The target is a glutathione peroxidase from land plants: MASQSSPQSVHDFTVKDARGNDVDLSIYKGKVLLIVNVASQCGANGINFTELTQLYEKYKNQGFEILAFPCNQFGSQEPGNSEEIVEFACTRFKAEYPIFDKVEVNGNNAAPIYKFLKSSKGGLFGDNIKWNFSKFLVDKDGKVVERHAPTTSPLNIEYDVKKLLGIA

The starting design is a helical minibinder of 66 residues: NYEKYRKNMSPRTFRFFLRLLRIAEKQGLKEYAKELEEMYAILPDMSEDEFEDYLNDAEAAIKKAQ

The predicted pose of the binder on its target:
């Protein structure tokens, strides 16, 4: 088994926001994070965006944050540029959580944070992301504690979020 | 409801899915069978190549669990 080394936390990464600016994820120290690859044109999965908004609204003032990463690798369902994606999510689904620049999540050009997320928690059928709306739950220290399949709706993660926030 | 998803893939790929589901059920791998059924039911836009890649990953995982 290959040695696990730096980075040790999602807080060790810098990512691009939708405008191309660097965001050092250390700003999220002390928060519980749900990190999700999203696609605005994914068919019947409008429930994912709706429930992400509901979950965020309920817990955002208690130290919960959602970090959304648009990704076009599954069914080519996120073809727009990052600013168009933010506008769509905000106007259609009232997404007020951060939506970052579009990334790849699988393959040689996968974003470094996704290489870390996948190596930290594998799925039932391996480490690669299988479809739109895979979810990684991250504790206040930036450690990946759970991985949820595309088939797990955001509200089904609510209990785990509450436990990590210390309010369950 | 298998019928609507069958229209989006070749008979070969559908038989591959059913074979893996049957193996998982026979081996008592209930979580694996559930994952297969859930992915099959909610991914109508998946291309045959994308679904075959998923099934190859599922096959490898089922073999490891045996």

The site is built from loops of the target. Its Leu124 and Phe125 form a hydrophobic patch, met by the binder's third and fourth helices. The target's Lys130 offers a positive charge, Trp131 a broad aromatic surface, and Thr151 a small, partly polar side chain, while its Gly43 and Gly75 expose backbone for hydrogen bonding. Every structure and every effect on binding described here is computed, not measured.

Each candidate is made from the working design, the best sequence so far, and compared with it. Changes are always to the binder.

We begin with Glu38Pro and Asp45Gln, which together tighten the predicted hold on the target. Both lie in helix 3. Proline gives up the glutamate's hydrogen bond to target Thr151 but still rests against it. Glutamine keeps the bond to the backbone of target Gly43 and drops the one to target Gln77, while binder Asp57 stops packing against target Lys130. These losses do not explain a gain, and neither change can take the credit alone. Both enter the working design.

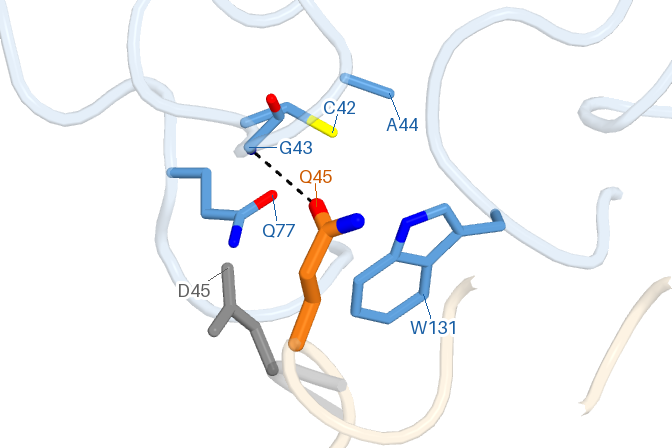
Asp45Gln, with the old side chain in gray, the new one in orange, and target residues including Gly43, Gln77 and Trp131 in blue. Here and below, any dashes link polar atoms that lie close in one sampled model; the description keeps to bonds found in a majority of the models.

The candidate containing Glu35Phe and Glu50Gln is predicted to bind far more loosely. Binder Glu35, in helix 3, lies against target Leu124 and Phe125. Binder Glu50, in helix 4, bonds to the backbone of target Gly75 and touches target Trp131. The altered binder cannot be placed reliably, so we cannot tell whether added bulk, lost charge or something else is responsible.

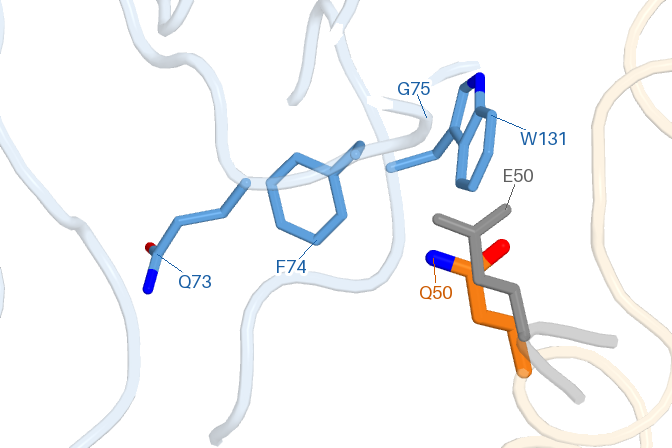
Glu50Gln beside target Gln73, Phe74, Gly75 and Trp131.

Under Tyr32Glu, modelled binding is much worse. The tyrosine, in helix 3, covers target Leu124 and Phe125, and with glutamate there is no dependable pose. A likely reason is that a carboxylate is costly to remove from water and gets little back from a nonpolar surface.

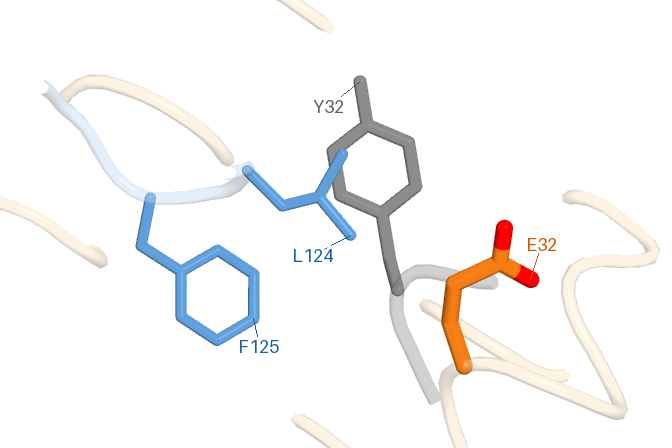
Tyr32Glu laid onto the earlier design's pose, with target Leu124 and Phe125.

Tyr32Ile with Met46Leu appears, in the prediction, strongly unfavorable to binding. Isoleucine still reaches target Leu124 and Phe125, and leucine, in the loop after helix 3, still meets target Trp131. Binder Glu50, however, loses its packing on that tryptophan. Both replacements are hydrophobic, which suggests that shape also matters at one or both positions.

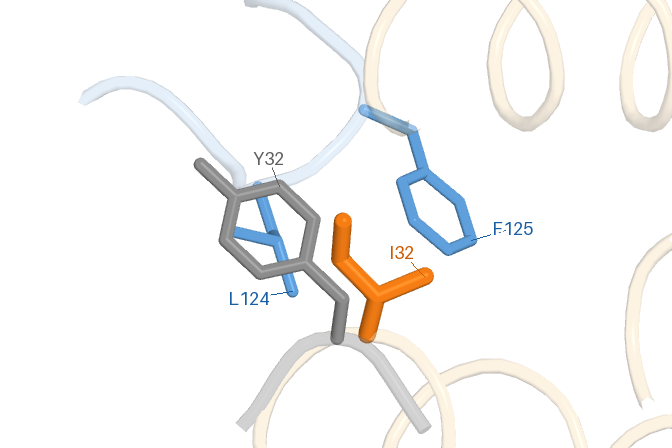
Tyr32Ile next to target Leu124 and Phe125.

Ala41Thr and Lys64Ala together are expected to improve binding. Neither original residue has a steady contact with the target. The new threonine, in helix 3, just grazes target Thr151, and position 64, in helix 4, still has no lasting partner. So faint a contact hardly accounts for the gain, which could come from either change. The working design takes both.

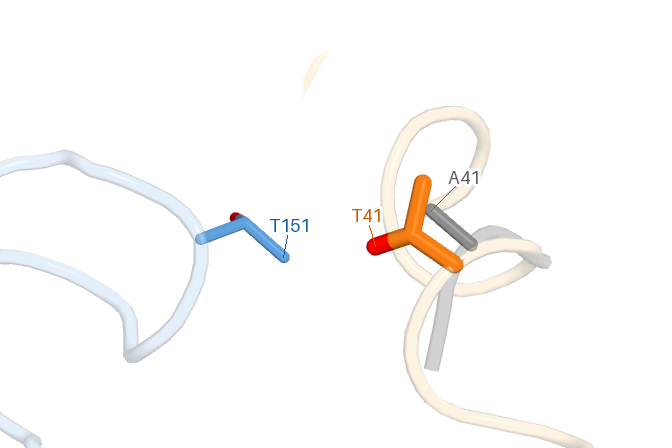
Ala41Thr near target Thr151.

Ile42His leaves the computed grip much looser. Like the isoleucine, histidine at this helix 3 position touches target Trp131 and Thr151. Farther off, binder Glu31 loses contact with target Leu124, and binder Asp57 with target Phe125. A flat, polar ring may fit less well than a branched hydrocarbon and unsettle the way the helices sit.

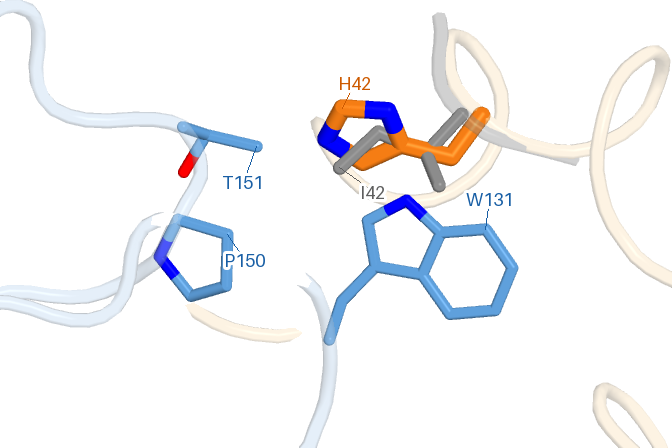
Ile42His among target Trp131, Pro150 and Thr151.

The sequence carrying Met46Trp binds far more weakly in the model. The loop residue still meets target Trp131, but binder Ile42 comes off target Thr151 and binder Glu50 loses its hydrogen bond to target Gly75. Plausibly, a large rigid indole displaces neighbors that a flexible methionine accommodates.

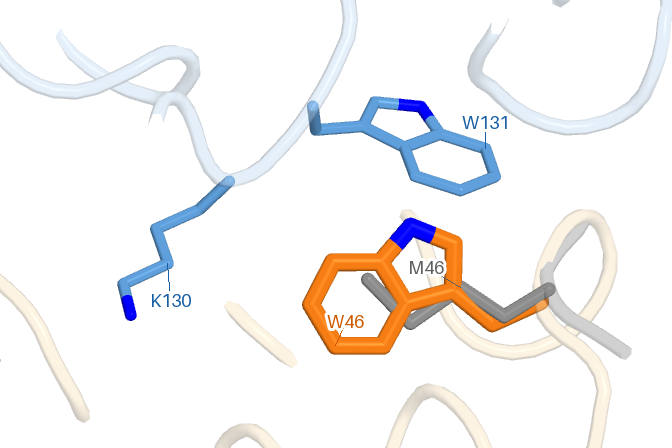
Met46Trp with target Lys130 and Trp131.

With Glu50Asn, predicted binding is worse. Contact with target Trp131 survives, but the hydrogen bond to the backbone of target Gly75 does not. Asparagine is neutral and one carbon shorter than glutamate, so it probably lacks the reach, and it would be a weaker acceptor in any case.

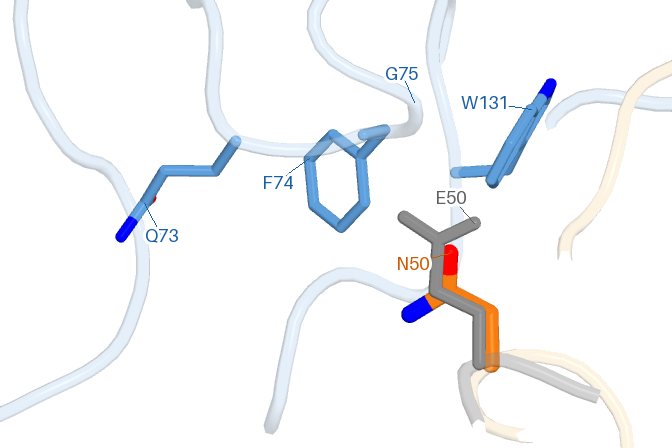
Glu50Asn alongside target Gln73, Phe74, Gly75 and Trp131.

Placed in the working design, Pro38Thr seems unfavorable to modelled binding. Threonine lies against target Thr151 just as proline does, so the contacts offer no explanation.

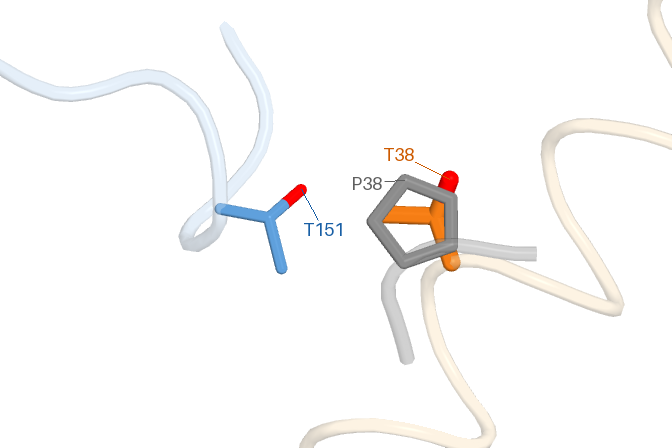
Pro38Thr beside target Thr151.

Leu36Phe together with Met46Gln is expected to impair binding severely. Binder Leu36, in helix 3, normally meets target Phe125, and binder Met46 meets target Trp131. This candidate yields no trustworthy arrangement on the target. Crowding at the first position and added polarity at the second are both possible causes, and we cannot separate them.

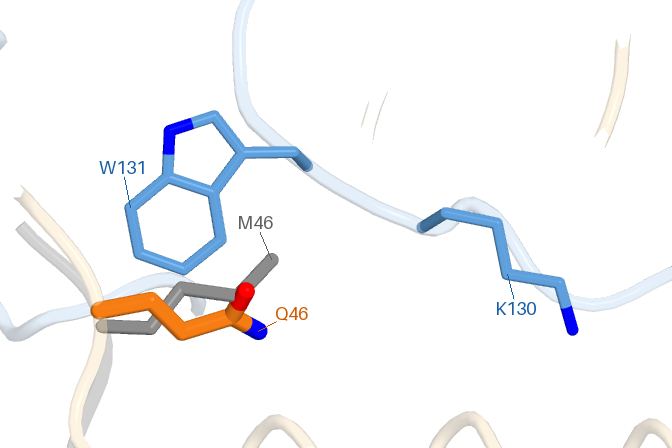
Met46Gln near target Lys130 and Trp131.

Pro38Ala loosens the predicted hold. Alanine keeps the contact with target Thr151, and binder Asp57 even regains its packing against target Lys130. Note that alanine usually suits a helix much better than proline does. Since threonine also falls short, proline's ring or its constrained backbone may give helix 3 a local shape that suits this site.

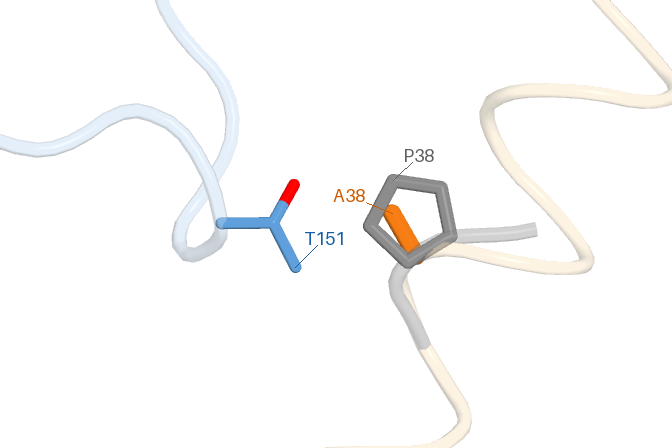
Pro38Ala with target Thr151.

The candidate containing Arg15Asn is computed to bind more tightly. Position 15 lies in helix 2, and neither side chain makes steady contact with the target. An indirect effect through the binder's fold or overall charge is conceivable, but the contacts do not show a cause. The change joins the working design.

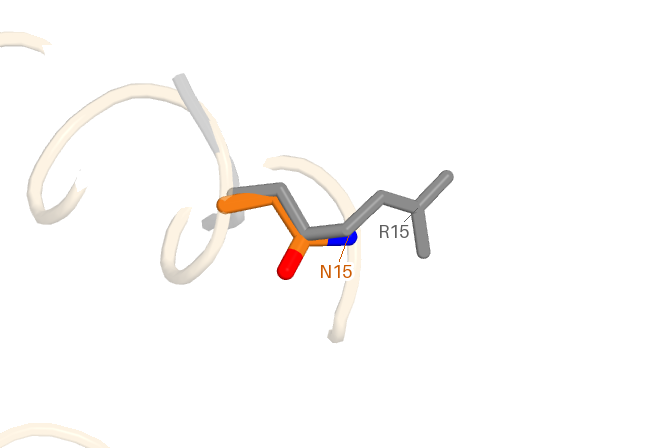
Arg15Asn, with no target residue close enough to be drawn.

Under Tyr32Glu and Tyr54Phe together, predicted binding is far worse. Here glutamate retains the tyrosine's contact with target Leu124 and Phe125, and position 54, in helix 4, stays against target Phe125 and Lys130. The partners are the same, so the cost presumably lies in the chemistry presented to them, though this pair cannot apportion it.

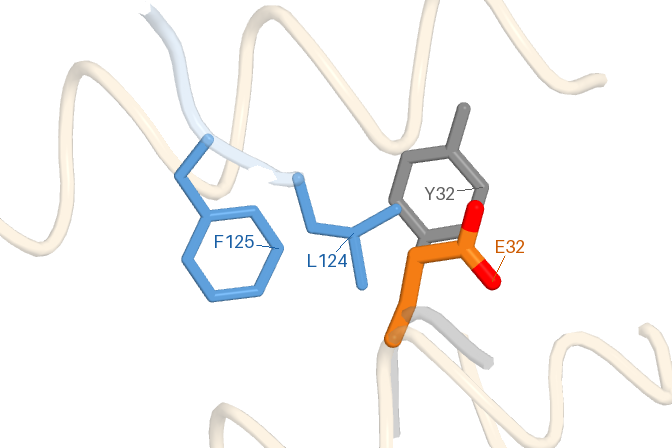
Tyr32Glu beside target Leu124 and Phe125.

Tyr54Phe alone appears unfavorable to computed binding, though less so than the pair. The ring still lies on target Phe125 and Lys130, and only the hydroxyl is gone. That group may suit the polar surroundings of the lysine, but no lost hydrogen bond is seen to support the idea.

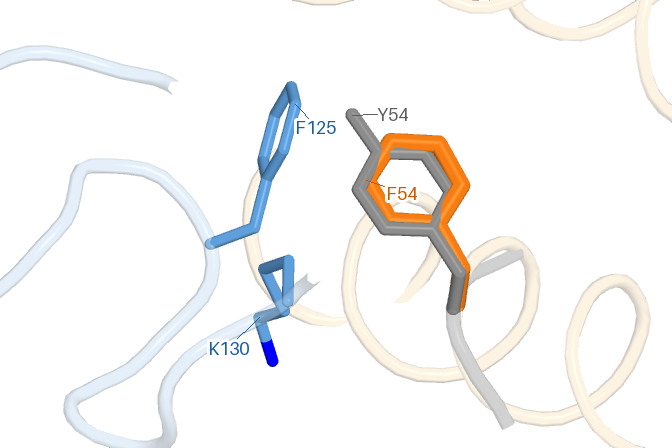
Tyr54Phe with target Phe125 and Lys130.

Tyr32Glu alone, now made in the current working design, is predicted to impair binding greatly. Glutamate touches target Leu124 but no longer target Phe125. Binder Glu35 leaves both residues, and binder Ile42 leaves target Thr151. In exchange, binder Leu20 reaches target Phe125, and binder Asp57 touches target Gly126 and bonds to the backbone of target Asn128. These new contacts apparently cannot replace an aromatic cover on the hydrophobic patch.

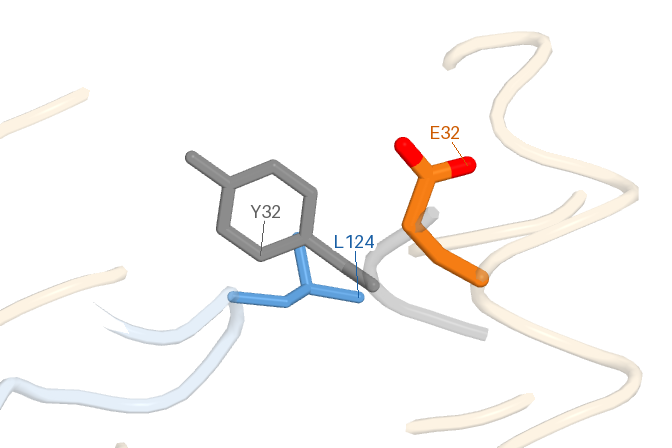
Tyr32Glu with target Leu124, the old binder laid onto the new pose.

Tyr32Glu with Ala60Val leaves the modelled hold far looser. Position 60, in helix 4, has no steady target contact before or after, and glutamate again keeps only target Leu124. The binder shifts: its Glu35 leaves the hydrophobic patch and its Tyr54 leaves target Phe125, which its Leu20 now meets. Binder Asp57 gains contact with target Gly126 and a bond to the backbone of target Asp127. Tyr32Glu is very costly alone, so it is the likely cause, and valine brings no evident rescue.

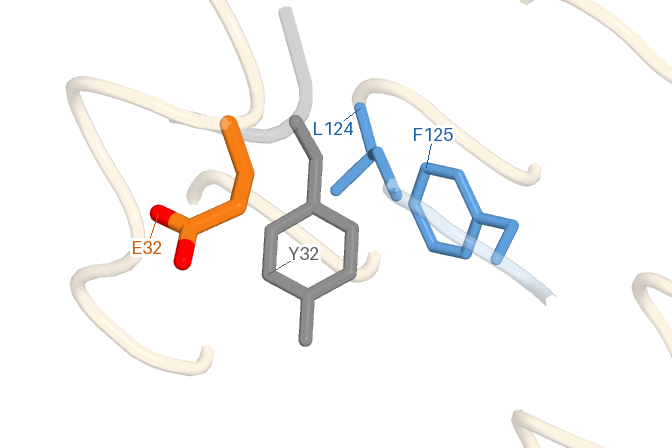
Tyr32Glu near target Leu124 and Phe125.

The best design overall carries Arg15Asn, Glu38Pro, Ala41Thr, Asp45Gln and Lys64Ala. It is predicted to bind far better than the starting design, and its interface is modelled with confidence.

Its sequence is: NYEKYRKNMSPRTFNFFLRLLRIAEKQGLKEYAKELEPMYTILPQMSEDEFEDYLNDAEAAIKAAQ

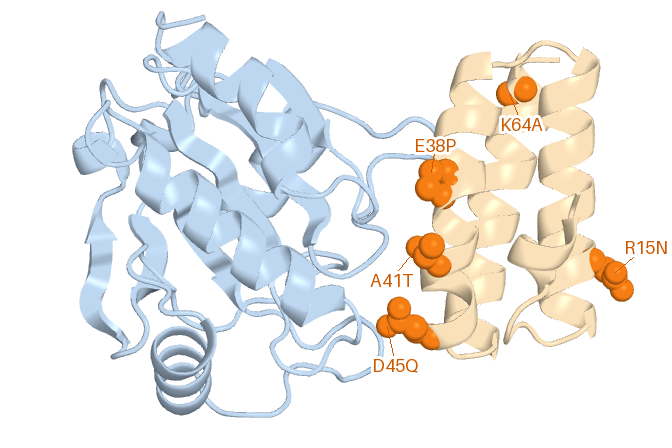
The whole final complex, with the target in pale blue, the binder in pale orange, and side chains that differ from the start as orange spheres.

What does this target want from a binder? At its Leu124 and Phe125, the predictions favor a largely nonpolar cover, with binder Tyr32 supported by Glu35, Leu36, Ala58 and Ala61. Across target Phe125 and Lys130 they prefer tyrosine to phenylalanine at binder position 54, with binder Asp57 nearby forming a salt bridge to the lysine. Around target Trp131 they favor the binder's aliphatic Ile42, its flexible Met46, and its Glu50, long enough to reach the backbone of target Gly75. Against target Thr151, they prefer proline at binder position 38 to alanine or threonine.

The changes to avoid, on these predictions, are glutamate at binder position 32, a polar ring at 42, a bulky ring at 46 and a short amide at 50. The favored designs keep the side chains that meet target Phe125 and Trp131, and find their gains at the edge of the interface or away from it.